The target, a Pseudomonadota transcriptional regulator with an XRE-family helix-turn-helix domain: MNIGRAIRLCRTKREASQGAVARQASCSVSYLSMLENNKRDPTLSTLIRVAQALQVPVGLLFFLASEQEDLGPIDEKTAGDLMQSILASLAKPTNATAQTGEQHG

The starting binder, a nanobody (VHH) of 119 residues: QVQLVESGGGLVQPGGSLRLSCAASGRLFELDQMNWVRQPPGKGLEWVSGIFVWRGWTNYADSVEGRFTIIRDNDKKMVYLQMTSLKTEDTAVYYCARTDLLDPHKIYEGQGTQVTVSS

Backbone model:
């Protein structure tokens, strides 16, 4: 699990400074920097505030933080299919029936 | 800004092989889902294959599984579609599409490359 890398990737994608994100997440810039460099483990409440400041669902943040070992017995095909279904659901209100065309297995 | 450029299309015989390329530019390629979609003559868009670039997880439509392989090159910001055992039904314009994982409503598409499978 690499939560610090996930936070940094999302912040960079949003083109936001550490200062702006820390302010919005109600934490210090130095604390956010420590999180991004894996020097601190965040509390769940802090992680939720950081995810909100990044405008990212906290579940997606955990997905980006996950390593292969974090999947346990779930193979890559199943993980990919599950993530595809989640992304299709998040893209609503379009018709989601087209995304269930995978009947083969 | 994000730009997608497809290439590698052409005319091939049934049973032949072809490799499509998609060059992506812009920020954080690794946070994207890259997809190939196709539009057969006179028909709507059909999803072909996708890859979650960060993890390398791949998905395939049933009609192409076992014949097509989606491949990433993170250093070159390229995605490829290796097509083998081509059928006349695979004739279509192939588009590279990029879905932003953080904003899944944002879909970027290239201009497409023509693949024609005929004897």
């Amino acid at each position: 699990m690499n939560i610090g890398r996930a936070i940094r990737l999302c912040r960079t994608k949003r083109e936001a400074s550490q200062g702006a994100v820390a302010r919005q997440a109600s934490c210090s810039v130095s604390y956010l920097s420590m999180l991004e460099n894996n020097k601190r483990d965040p509390t769940l409440s802090t992680l939720i505030r950081v995810a909100q400041a990044l405008q990212v669902p906290v579940g997606l943040l955990f997905f980006l933080a996950s390593e292969q070992e974090d999947l346990g017995p779930i193979d890559e095909k199943t993980a990919g299919d599950l993530m595809q279904s989640i992304l299709a659901s998040l893209a609503k209100p379009t018709n989601a029936t087209a995304q269930t065309g995978e009947q083969h297995g | 800004q994000v730009q997608l450029v497809e290439s590698g299309g052409g005319l091939v015989q049934p049973g032949g092989s072809l490799r499509l390329s998609c060059a992506a530019s812009g920020r954080l390629f690794e946070l994207d889902q890259m997809n190939w979609v196709r539009q057969p003559p006179g028909k709507g868009l059909e999803w072909v294959s996708g890859i979650f670039v960060w993890r390398g997880w791949t998905n395939y439509a049933d009609s192409v599984e076992g014949r097509f392989t989606i491949i990433r090159d993170n250093d070159k910001k390229m995605v490829y579609l290796q097509m083998t055992s081509l059928k006349t039904e695979d004739t279509a314009v192939y588009y590279c599409a990029r879905t932003d994982l953080l904003d899944p409503h944002k879909i970027y598409e290239g201009q497409g490359t023509q693949v024609t499978v005929s004897s």

The site was mostly helical. On one side, the target's L9 lay near the charged K13, R14 and E15. On the other, its F63, L64, L71, M83 and L87 offered a hydrophobic surface, with the polar D81 and Q84 nearby. Residues are numbered sequentially along each chain, not by an antibody scheme, and every edit was to the binder. All structures and all shifts in binding were computed, and none was checked by experiment.

The starting sequence served as the first baseline. The edit D32R replaced an aspartate that formed a salt bridge with the target's K13. The design ranked lower, and D32 stayed. The new complex could not be modelled with confidence, but the likely cause was the charge reversal, which would turn attraction to the lysine into repulsion.

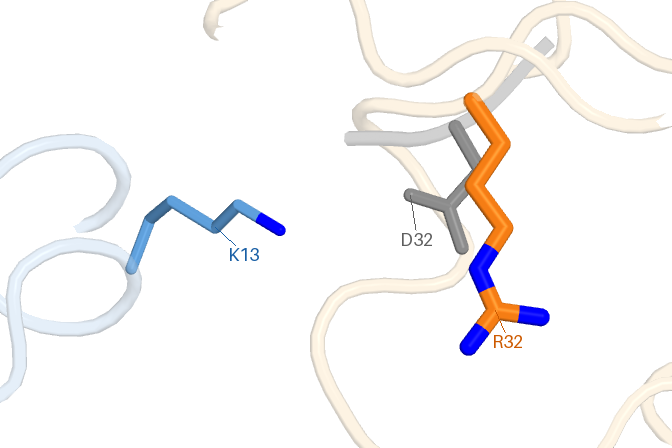
D32R beside the target's K13, with the old side chain gray, the new one orange and the target residue blue. In every panel, a dashed line is a polar contact in that particular model; only those that persist from model to model count as bonds in the text.

N59S and L101V came together. The binder's N59 had only grazed target residues G80, D81 and Q84, while its L101 rested against L87. Predicted binding was stronger, and this design became the baseline. S59 hydrogen-bonded to the target's D81, and V101 reached L60 as well as L87. Elsewhere, the binder's F52 traded G80 and L87 for L64, and its D100 lost a salt bridge to K13. The shorter side chains may have let the surfaces settle differently, though neither edit could be credited alone.

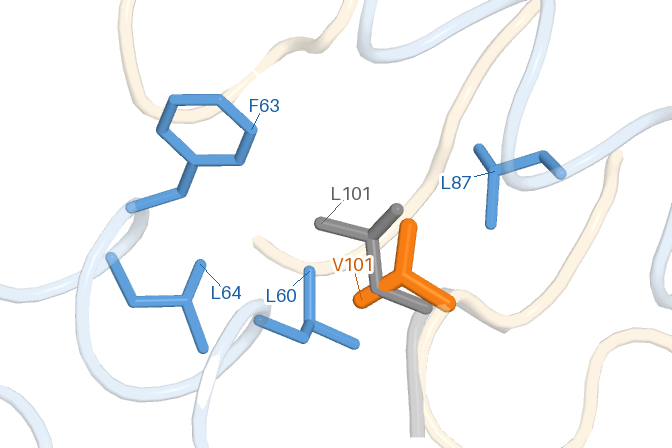
L101V among target residues L60, F63, L64 and L87.

L31D and W57Y altered both sides of the interface. The leucine had touched the target's L9, K13 and L64, and the tryptophan its F63, E76, A79 and G80. The design underperformed badly in silico and was dropped. It yielded no reliable structure. Burying a carboxylate among leucines is costly, and tyrosine covers less surface than tryptophan, so either edit could have been responsible.

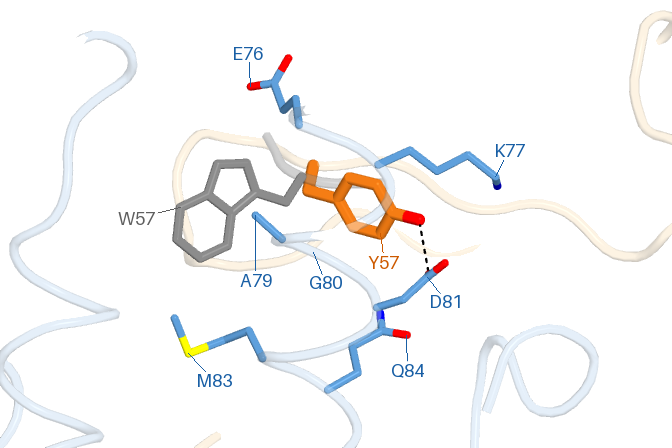
W57Y with target residues including E76, A79, G80 and M83.

Next, W54I was paired with R55G. The tryptophan had lain against the target's R5 and L9, and the arginine had hydrogen-bonded to the backbone and side chain of its S66. This pair came out far behind in the prediction, and neither edit was kept. The binder's placement was uncertain. Glycine could not supply the arginine's side-chain hydrogen bonds and may have loosened the loop, but the isoleucine's share was unknown.

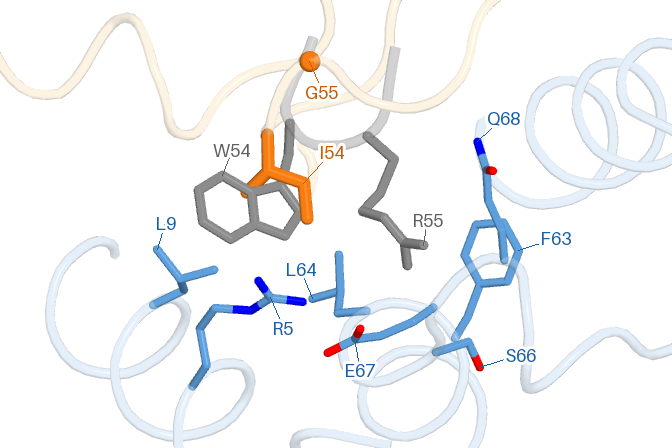
W54I and R55G near target residues R5, L9, L64, S66 and E67.

S59I removed the hydroxyl bonded to the target's D81, while D100N neutralized an aspartate that now only brushed its K13. The design ranked far lower, leaving the baseline unchanged. With no dependable model to inspect, one could only suspect that isoleucine suited the polar patch poorly, or that the negative charge near the lysine still mattered.

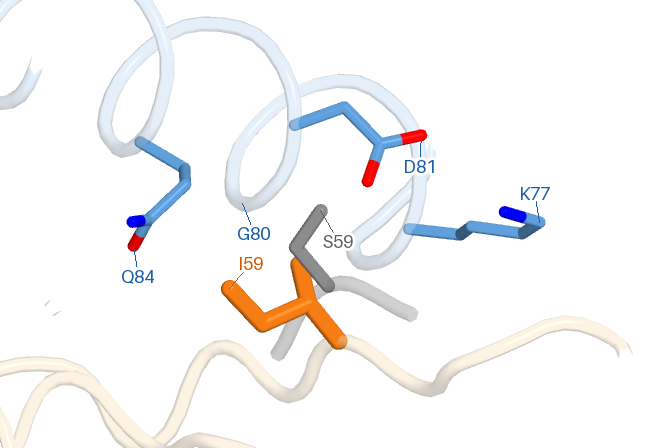
S59I facing target residues K77, G80, D81 and Q84.

W54L, made alone, shrank the side chain that touched the target's R5 and L9. The modelled interaction got stronger, and the edit joined the baseline. The binder's L54 retained only the contact with L9. Its P104 gained the target's A91, and its R55 lost the bond to the S66 side chain. A large aromatic ring appeared unnecessary here, although the contacts did not clearly explain the gain.

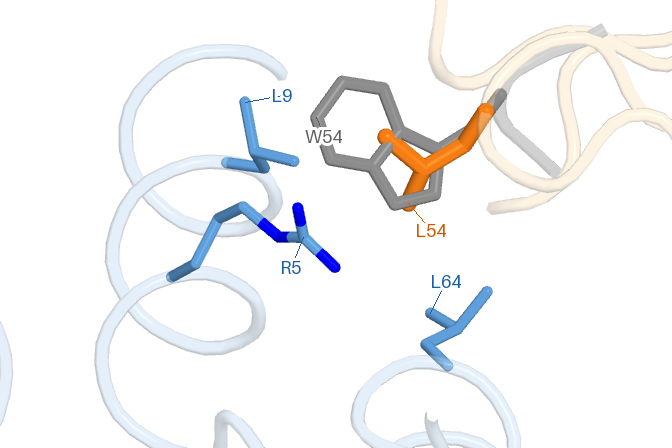
W54L alongside target residues R5, L9 and L64.

Q33V was combined with S59T. The glutamine had hydrogen-bonded to the target's Q84 and leaned on L87, and the serine had bonded to its D81. Predicted binding was much weaker, so both edits were discarded. V33 kept only the L87 contact, while T59 touched the target's G80, D81 and Q84 and hydrogen-bonded to Q84. That new bond may have been a poor substitute for the glutamine's, but the edits were not separated.

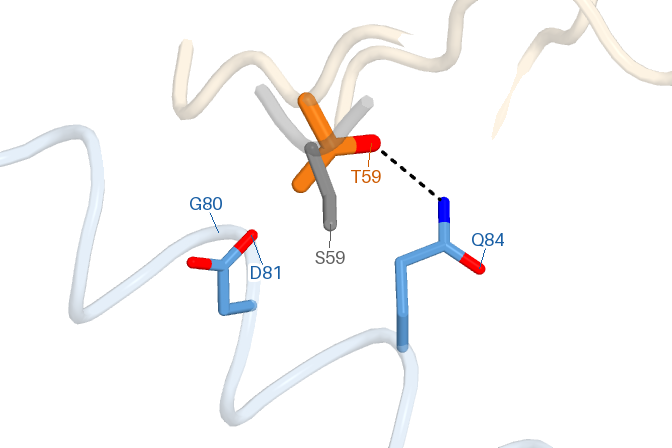
S59T next to target residues G80, D81 and Q84.

W57F came with the reversion V101L. In the baseline, the tryptophan spanned the target's F63, L71, E76, A79, G80 and M83, and the valine met its L60, L64 and L87. The design fell far behind in the prediction and was set aside. F57 no longer reached G80 or M83, L101 missed L60, and the binder's S59 lost its bond to D81. Thinner packing at either position was a plausible cause.

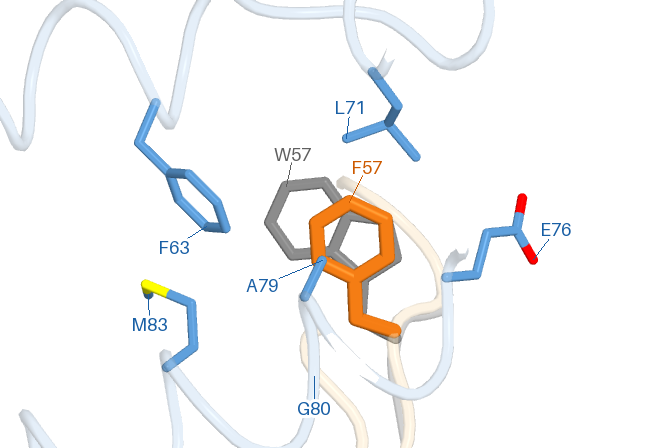
W57F amid target residues F63, L71, E76, A79, G80 and M83.

L28V came with the reversion S59N. The leucine had touched the target's T12 and K13, bonding to the latter through its own backbone, and the serine had bonded to the target's D81. This design outperformed the baseline in silico and replaced it. V28 kept the leucine's contacts and added the target's L9, and N59 hydrogen-bonded to its Q84 and G80 backbone. The binder's N35 also bonded to Q84, while its Q33 switched from bonding to packing there. These gains apparently outweighed the losses, which included a salt bridge from binder D103 to target R14, though each edit's share was unresolved.

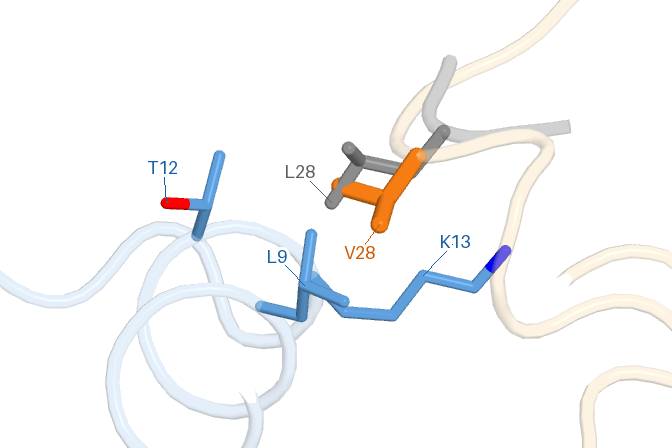
L28V against target residues L9, T12 and K13.

R27S and L102F followed. The arginine had formed a salt bridge with the target's E15 and hydrogen bonds with K13, and the leucine had nestled among its C10, K13, R14 and V56. The modelled interaction got much weaker, and the baseline stood. S27 scarcely reached K13, whereas F102 kept the leucine's neighbours but lost a backbone hydrogen bond to R14. The missing salt bridge, the bulkier ring or both probably accounted for the drop.

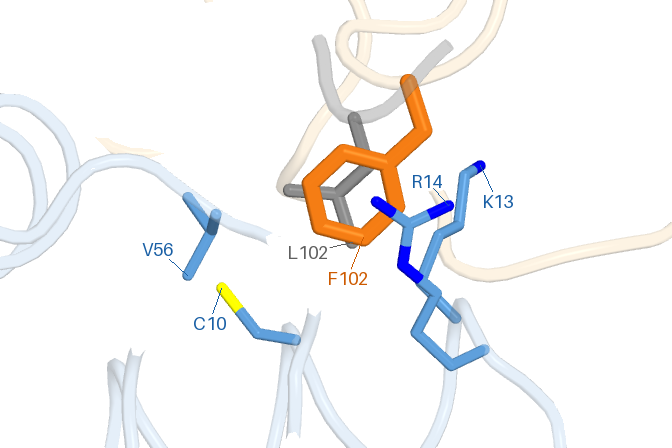
L102F among target residues C10, K13, R14 and V56.

The single edit N59D put a charge in place of the amide that bonded to the target's Q84 and G80 backbone. It ranked lower, so the asparagine was retained. D59 gave up those bonds and formed a salt bridge with the target's K77, but also sat close to its D81. The new ion pair probably could not repay both the lost bonds and the repulsion.

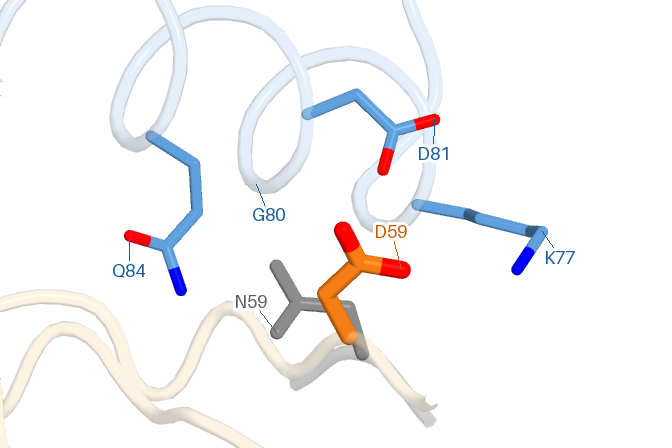
N59D with target residues K77, G80, D81 and Q84.

E30Q took the charge from a glutamate that only skimmed the target's L9. Predicted binding was about the same, and the edit was not adopted. Q30 settled against L9, which suggested that neither this contact nor the charge counted for much.

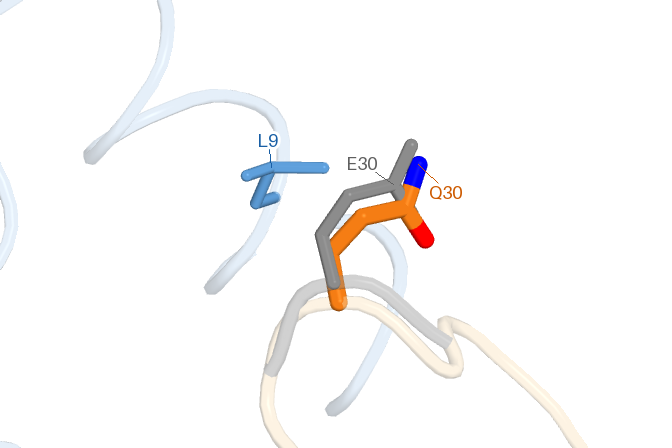
E30Q beside the target's L9.

D32T and F52A changed the aspartate paired with the target's K13 and the ring lying against its L64 and M83. The design underperformed by a wide margin in silico and was not kept. No trustworthy arrangement of the chains emerged. Threonine cannot form a salt bridge, and alanine would probably leave a hydrophobic gap, so both may have contributed.

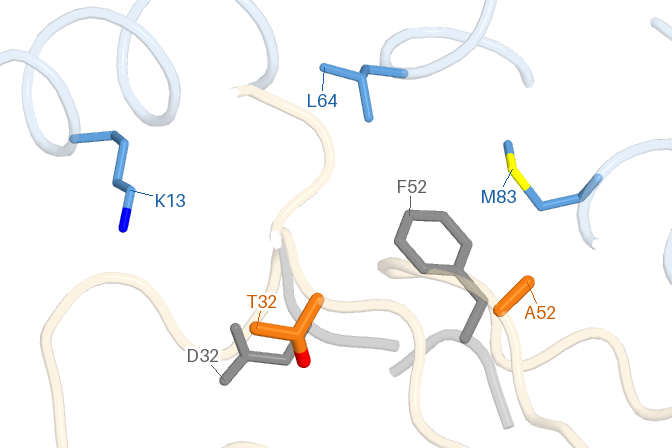
F52A and D32T with target residues K13, L64 and M83.

D100Q and L102Y lay in the same loop. The aspartate had rested against the target's K13, and the leucine against its C10, K13, R14 and V56. The pair ranked far lower and was rejected. Q100 still touched K13. Y102 lost V56 and the backbone bond to R14, and instead bonded to the backbone of the target's own L54. As with phenylalanine, the ring may have been too large for this niche, though neither aromatic residue was tested alone.

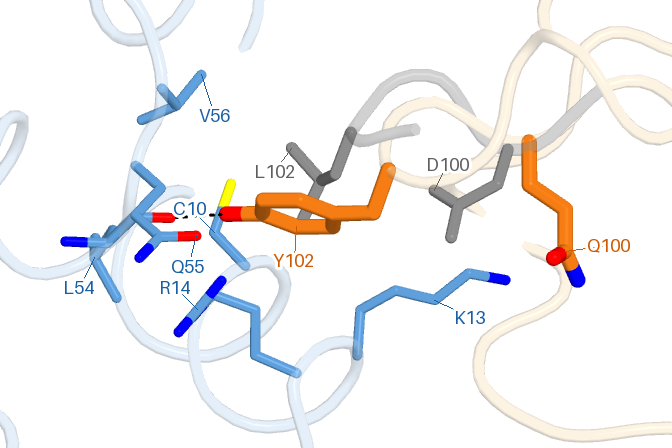
L102Y and D100Q near target residues C10, K13, R14, L54 and V56.

W57F was then paired with H105S. The tryptophan had covered the target's surface around F63, G80 and M83, and the histidine had touched its A91. Predicted binding weakened, and both original residues stayed. F57 lost the target's E76, G80 and M83, and S105 hardly met A91. The smaller side chains presumably buried less surface.

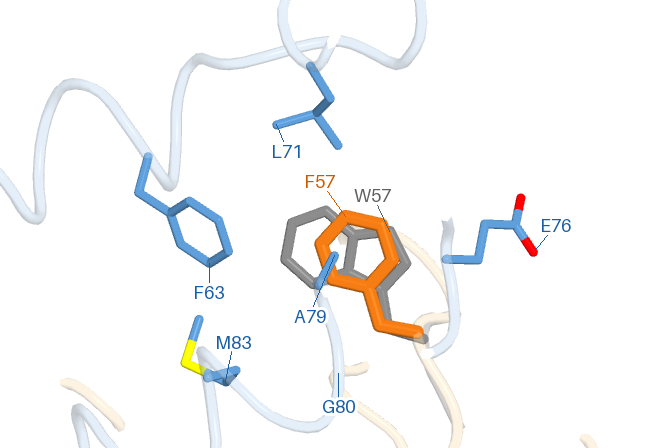
W57F shown with the target's F63, L71, E76, A79, G80 and M83.

L31M and L54M exchanged two binder leucines for methionines. The first had contacted the target's L9, C10, K13 and L64, and the second its L9. The design came out behind in the prediction, so the leucines remained. M31 lost C10, and M54 made only glancing contact with the target's R5, L9 and L64. Flexible methionine may have fitted less snugly than branched leucine at one or both positions.

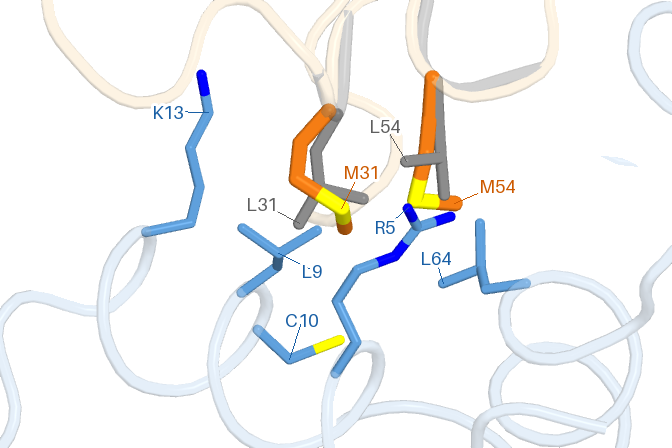
L31M and L54M among target residues R5, L9, C10, K13 and L64.

Another design combined Q33V with W57F. The glutamine had lain against the target's Q84 and L87, and the tryptophan across the patch that included G80 and M83. The modelled interaction became far weaker, and neither edit was carried forward. V33 exchanged Q84 for M83, while F57 lost G80 and M83. Both designs containing V33 had fallen steeply, hinting that the target's Q84 favored a polar neighbour here.

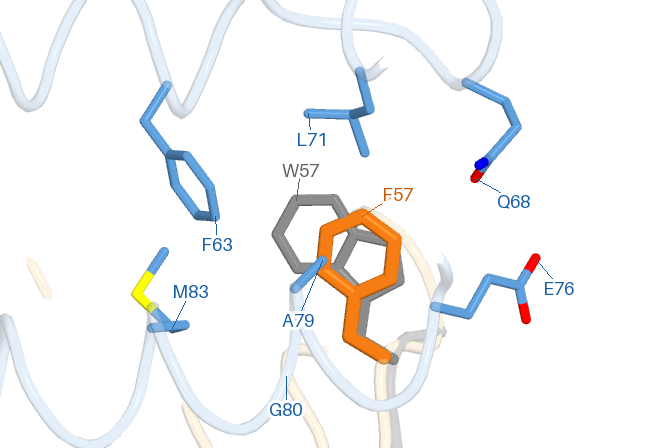
W57F surrounded by target residues including F63, Q68, L71 and M83.

H105G, which removed the side chain touching the target's A91, was also tried with W57F at the tryptophan's broad patch. This design ranked lower, and the baseline held. G105 made little contact with A91, and F57 lost the target's M83. New hydrogen bonds from the binder's R55 and N59 to the target's S66 and D81, respectively, apparently did not make up for the lost packing.

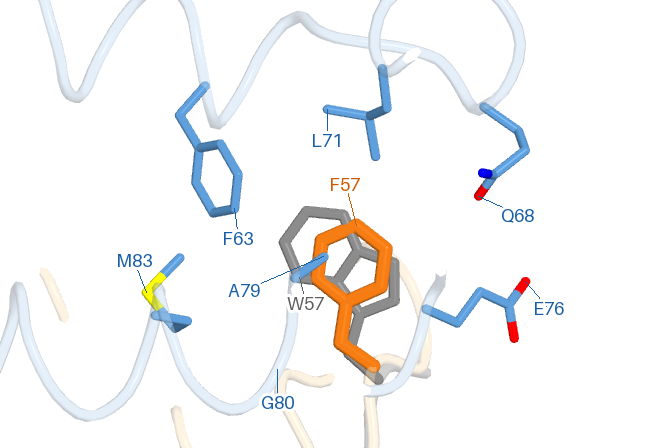
W57F with the target's F63, Q68, L71, E76, A79, G80 and M83.

V28L and L54G both altered residues touching the target's L9, with the valine also meeting its T12 and K13. Predicted binding was far weaker, and the edits were dropped. L28 lost L9 and the backbone bond to K13, G54 made no lasting contact, and the binder's L31 slipped off the target's C10 and L64. Although binder D100 regained its salt bridge to K13, looser packing around L9 seemed to dominate.

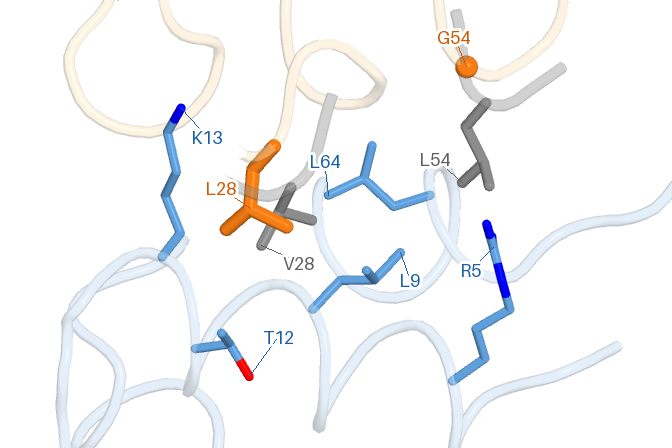
V28L and L54G near target residues R5, L9, T12, K13 and L64.

The best design overall differed from the start by L28V, W54L and L101V, position 59 having returned to asparagine. It ranked far higher than the start, and its interface was predicted with confidence.

Its sequence: QVQLVESGGGLVQPGGSLRLSCAASGRVFELDQMNWVRQPPGKGLEWVSGIFVLRGWTNYADSVEGRFTIIRDNDKKMVYLQMTSLKTEDTAVYYCARTDVLDPHKIYEGQGTQVTVSS

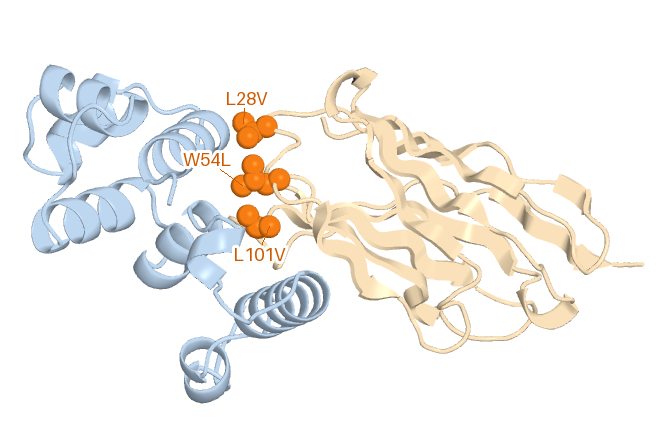
The whole final complex, with the target pale blue, the binder pale orange and the side chains that differ from the start as orange spheres.

Taken together, the predictions favored compact aliphatic side chains around the target's L9, supplied by the binder's V28, L31 and L54. They likewise favored binder V101 against target L87, and binder L102 in the niche by target C10 and V56. The binder's aromatic F52 and W57 covered the target's surface around F63, L64 and M83. Among polar residues, the favored pattern set binder D32 against target K13, binder R27 against target E15, binder R55 by the target's S66 backbone, and the binder's neutral amides Q33, N35 and N59 around target Q84.

Single edits supported the choices at binder positions 32, 54 and 59, whereas the rest relied on paired edits or modelled contacts. The predictions disfavored a positive charge at 32 and a negative one at 59. With less certainty about the individual edit, they also went against a charge at 31, valine at 33, smaller rings at 57, aromatic rings at 102, and cutting 27, 52, 54, 55 or 105 down to a very small residue.